Q: The target is the N(2)-fixation sustaining protein CowN, from Campylobacterales.

Target sequence: MNETTDRYVTFANIDCYKYASEVLDGIIEVTTDEKFNNQFWDTFKSKIPQTYRDKNPDEKVLYLVCANVFYIEELFEVSKHERGLEIMKKCEYDCC

Starting minibinder: HTIADMERQNALFNQAAAAIRRKHPGLSIDELYEVMKEARRHFTEAMEQSPALAEDVLARYEQ

A: All structures and binding effects discussed here are computed predictions, not measurements.

Q: Suppose I introduce N14L/R21Y into the binder. What happens to binding?

A: Predicted binding decreases sharply, with no reliable bound structure. In the first helix, N14 hydrogen-bonds to the backbone of target A67, and R21 forms a salt bridge with target E92. Leucine has no polar side chain and tyrosine no charge, so either loss could matter. The starting design remains the parent sequence.

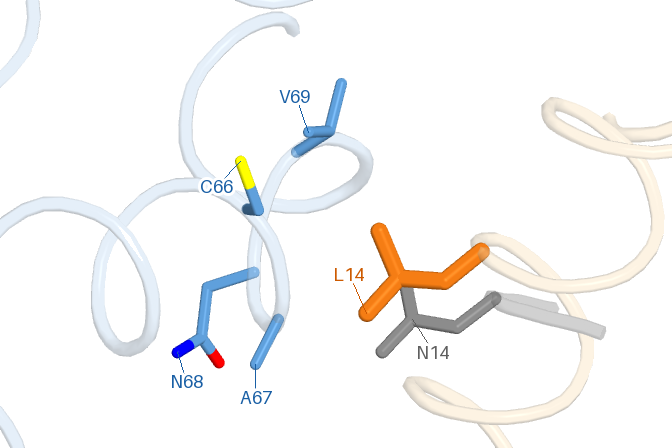
N14L laid onto the parent's pose near target C66, A67, N68 and V69, with the old side chain gray, the new one orange and target residues blue. Each close-up shows one of several predicted models, with close polar atoms joined by dashes; some don't hold up in repeat predictions, and the text doesn't count them.

Q: Predict the consequence of K37A/T44R for target engagement.

A: Probably stronger engagement, by the prediction, and this candidate becomes the parent sequence. Position 37, in the second helix, only grazes target E77 either way. T44 just brushes target F70, whereas the longer, positive R44 forms a salt bridge with target E74. That plausibly helps, although binder N10 also gains contacts while N14 loses some.

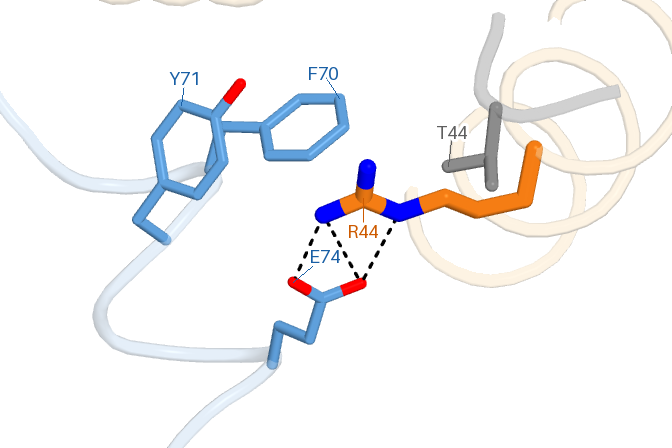
T44R beside target F70, Y71 and E74.

Q: What does A17R/I29E do to the strength of the complex?

A: It greatly strengthens the modelled complex, and both replacements join the parent sequence. A17 hardly reaches target E92, while R17 packs against it and pairs with its charge. E29 keeps the packing on target K89 and Y93 and adds K90. Those lysines may suit an acidic side chain, despite target D94 nearby.

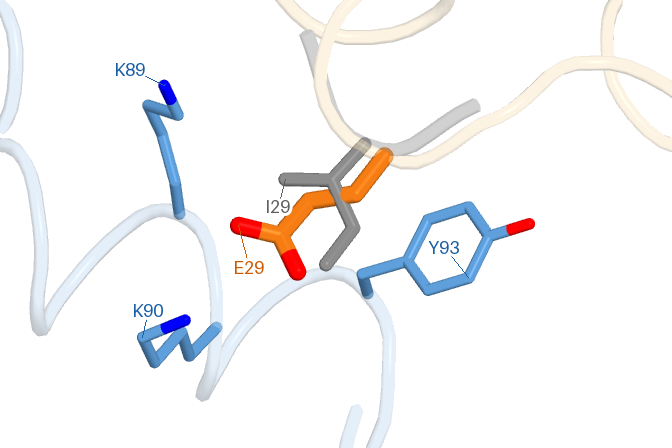
I29E against target K89, K90 and Y93.

Q: Is complex formation favoured or disfavoured by R17A/A54L?

A: Disfavoured in the prediction. Alanine gives up the salt bridge to target E92, although binder R21 now forms one. Position 54, in the third helix, has no stable target contact either way, so losing R17 is the likelier cause.

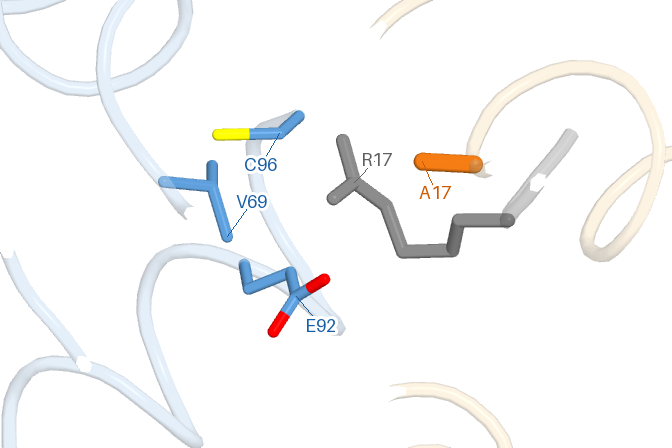
R17A near target V69, E92 and C96.

Q: If I introduce M6N/D30W, what happens to binding?

A: Computed binding drops steeply, and the binder cannot be placed with confidence. M6 lies against target F40 and Y71, aromatic rings that probably suit methionine better than short, polar asparagine. Tryptophan also removes the charge that D30 pairs with target K89.

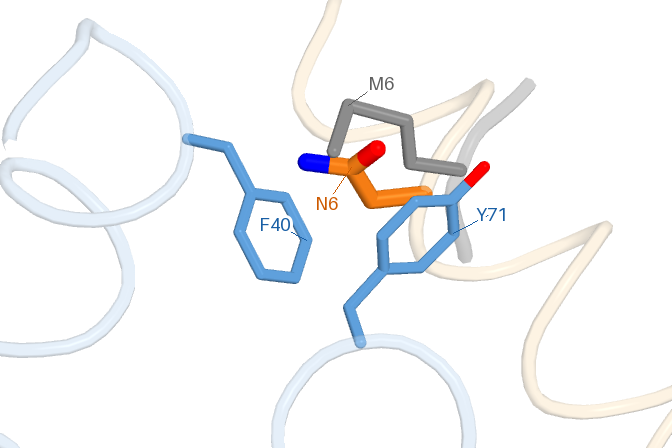
M6N laid onto the parent's pose beside target F40 and Y71.

Q: What should I expect of I3E/R40P for target engagement?

A: Much weaker predicted engagement, with no dependable pose. I3 packs against target Q39, F40 and T43, while R40 rests on target F70 and bridges to E73, E74 and E77. Proline removes that charge and may distort the second helix, and glutamate puts a charge into a packing site.

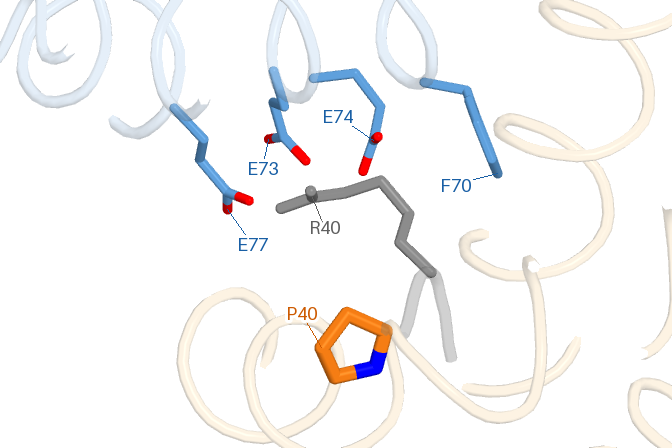
R40P laid onto the parent's pose near target F70, E73, E74 and E77.

Q: What does L27Y/R40H do to the strength of the complex?

A: It severely weakens the predicted complex, leaving its arrangement uncertain. The binder's loop residue L27 bonds to target Y93 through its own backbone, which tyrosine could in principle still do. Suspicion falls more on histidine, too short and too weakly charged to replace arginine among the target's glutamates.

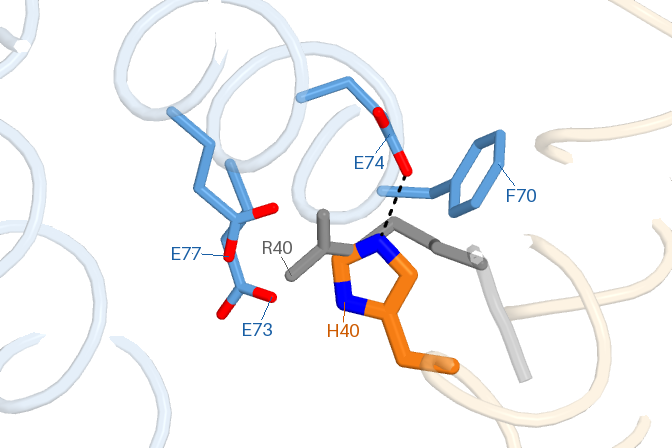
R40H with target F70, E73, E74 and E77.

Q: Does R17A/E29M favour or disfavour complex formation?

A: It strongly disfavours it in the model. The bridge from R17 to target E92 disappears. M29 still packs against target K89, K90 and Y93, but without a charge. The fall is larger than with R17A/A54L, suggesting that glutamate offers more than packing here.

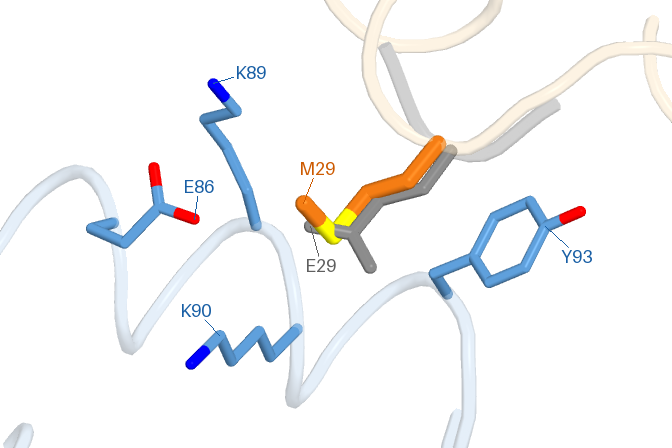
E29M near target E86, K89, K90 and Y93.

Q: Say I introduce N14W/F43W. What happens to binding?

A: It is predicted to decrease greatly. N14's hydrogen bond to the backbone of target C66 gives way to packing on V69, F70, E92 and C96, and position 43 shifts from target F70 to Y71. Binder N10 loses hydrogen bonds to target N68 and Y71 while gaining one to A67, so the extra bulk may disturb a close polar fit.

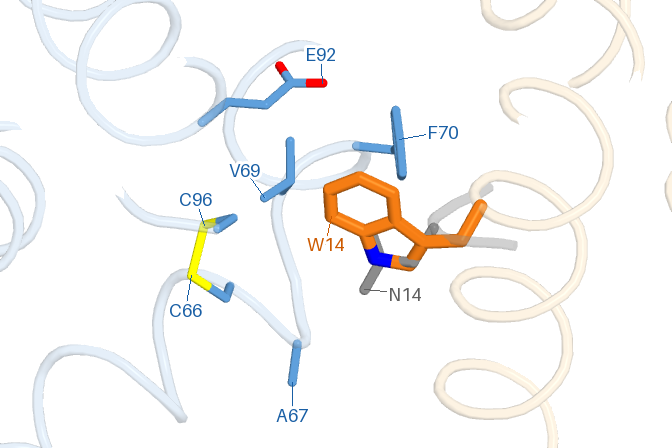
N14W among target C66, A67, V69, F70, E92 and C96.

Q: Predict how R17K/R40H affects target engagement.

A: Far weaker engagement is expected, and no convincing complex emerges. Lysine keeps the charge that R17 offers target E92, but histidine probably cannot sustain R40's salt bridges. Both candidates with R40H fare badly, though neither isolates it.

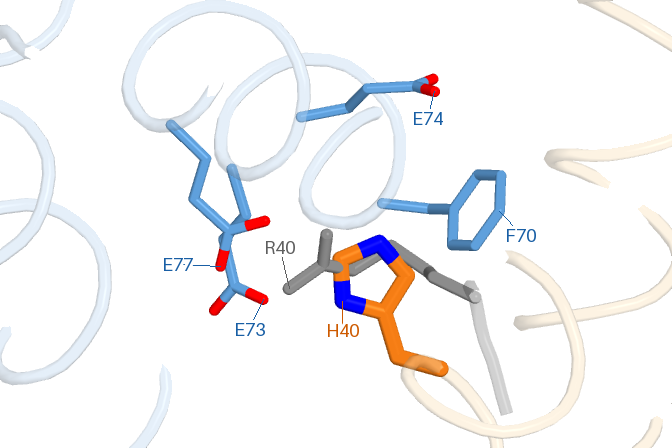
R40H beside target F70, E73, E74 and E77.

Q: What does F13M/R21M do to the strength of the complex?

A: It weakens the computed complex substantially. F13 covers target V69 and F70, while M13 keeps only F70. R21 packs against target Y93 and hydrogen-bonds to its backbone, whereas M21 makes no lasting contact. Either loss could contribute.

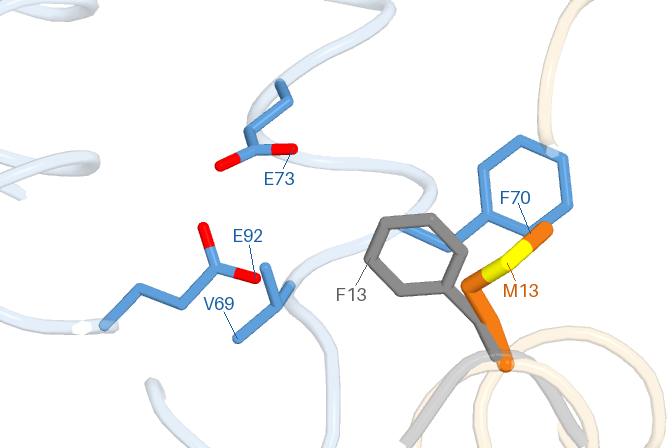
F13M near target V69, F70, E73 and E92.

Q: Is complex formation favoured or disfavoured by M6Q/E29I?

A: Heavily disfavoured, as modelled. Q6 still meets target F40 and Y71 but is more polar, and neighbouring binder I3 slips off target Q39 and F40. Isoleucine at 29 gives up both the negative charge and the contact with target K90. Both patches plausibly suffer.

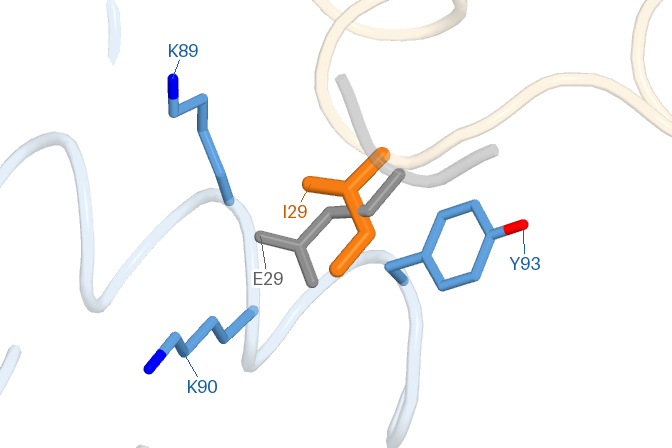
E29I against target K89, K90 and Y93.

Q: What happens to binding if I introduce R17V/R44E?

A: Predicted binding falls sharply, with no trustworthy pose. Valine cannot form R17's salt bridge to target E92. Reversing the charge at 44 probably turns attraction to target E74 into repulsion.

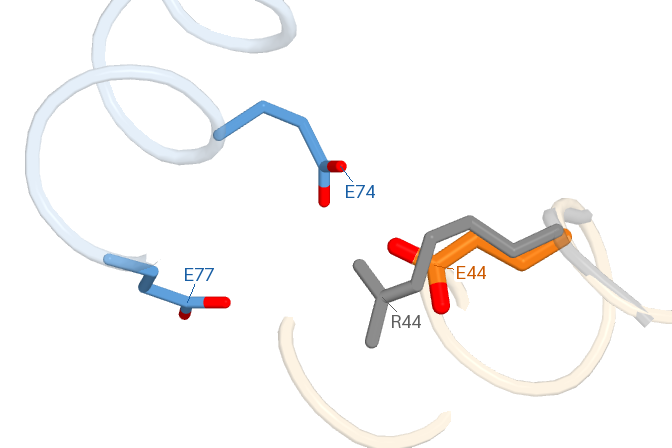
R44E laid onto the parent's pose beside target E74 and E77.

Q: Predict the consequence of Y33S/A54L for target engagement.

A: Stronger engagement is predicted, making this the new parent sequence. Y33 packs against target E73, L85 and K89 and hydrogen-bonds to E77, whereas S33 only skims K89. Binder D30 also loses its bridge to K89, and L54 has no stable target contact. The contacts do not readily explain the gain, though a smaller residue may make way for the new bridge from binder R44 to target E77.

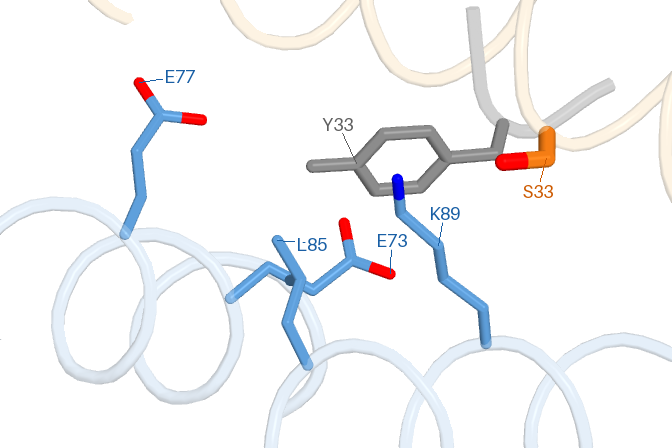
Y33S near target E73, E77, L85 and K89.

Q: What does S28V/L32P do to the strength of the complex?

A: It weakens the modelled complex greatly. L32 packs against target Y93 and the loop residue S28 brushes it, but neither new residue holds a contact. Proline may also unsettle the start of the second helix.

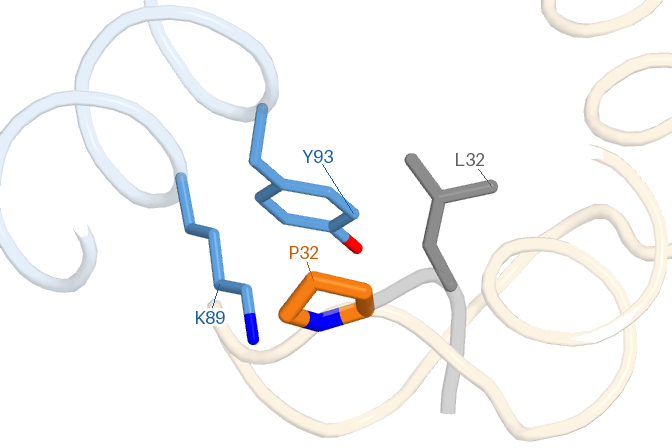
L32P near target K89 and Y93.

Q: Is complex formation favoured or disfavoured by M6W/S33Q?

A: Strongly disfavoured in the prediction. W6 keeps target Y71 and adds a backbone hydrogen bond to it, but loses F40. Q33 gains packing on target K89. Binder N10 loses its bonds to the backbone of target F70 and Y71, hinting that tryptophan crowds the first helix.

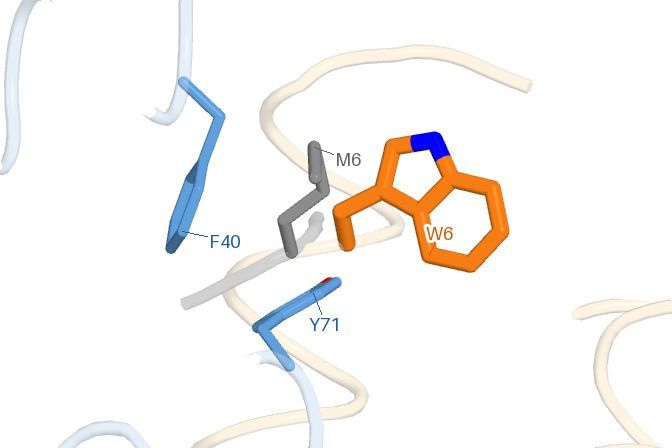
M6W beside target F40 and Y71.

Q: Suppose I introduce F13M/R40K. What happens to binding?

A: Computed binding decreases a great deal. M13 again loses target V69. K40 keeps the bridge to target E73, loses those to E74 and E77, and sits near the positive target K89. Charge alone may not replace arginine's broad guanidinium group, although F13M could share the blame.

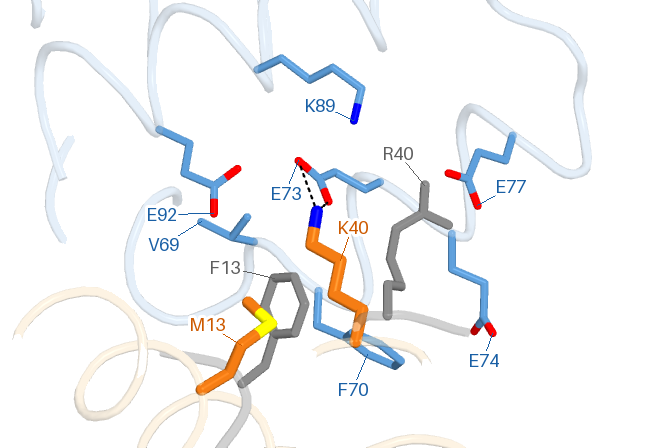
R40K and F13M with target V69, F70, E73, E74, E77, K89 and E92.

Q: What consequence would Q9K/N10F have for target engagement?

A: Far weaker predicted engagement, without a credible bound arrangement. Q9 lies against target F70 and Y71, while N10 hydrogen-bonds to their backbone and to target N68. A phenylalanine side chain cannot make those bonds and is probably too large there. Lysine's share is unclear.

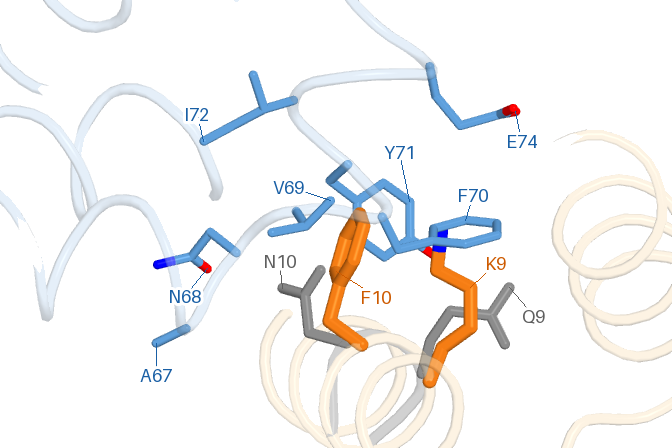
N10F and Q9K laid onto the parent's pose near target A67, N68, F70 and Y71.

Q: What does Q9V/N14Y do to the strength of the complex?

A: It weakens the predicted complex greatly. V9 preserves packing on target F70 and Y71, but Y14 loses the bond to target C66 and scarcely reaches C96. The salt bridge from binder E7 to target K47 also goes. Bulk at 14 again looks poorly tolerated.

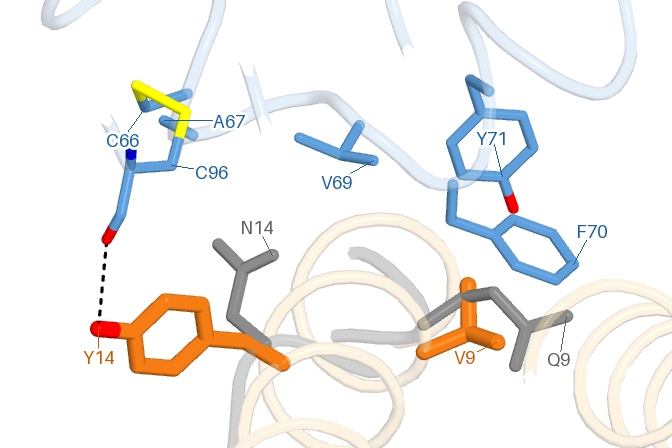
Q9V and N14Y near target C66, A67, V69, F70, Y71 and C96.

Q: Which candidate ranks highest overall?

A: The one carrying A17R/I29E/Y33S/K37A/T44R/A54L. It is predicted to bind far better than the start, with a confidently modelled interface.

Its sequence: HTIADMERQNALFNQARAAIRRKHPGLSEDELSEVMAEARRHFREAMEQSPALLEDVLARYEQ

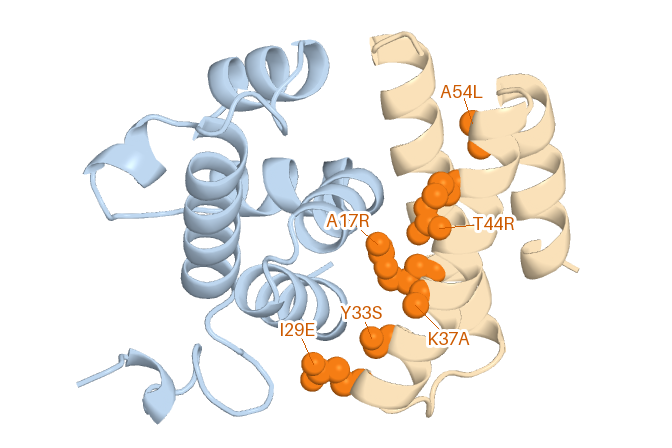
The final complex, with the target pale blue, the binder pale orange and side chains that differ from the start as orange spheres.

Q: What does this target want from a binder?

A: The predictions favour arginines facing its glutamates: binder R40 and R44 at the target's E73, E74 and E77 patch, and R17 at target E92. Glutamate suits binder position 29, near target K90.

They also favour nonpolar packing, with binder I3 and M6 around target F40, F13 and F43 on target F70, and L32 on target Y93. Compact asparagines at binder positions 10 and 14, along with R21, hydrogen-bond to the target backbone, while position 33 can be small.

They argue against bulky rings at 6, 10 and 14, polar residues at 6, shorter substitutes for R40, negative charge at 44 and proline in the second helix. Because every candidate pairs two replacements, each single-position preference remains an inference.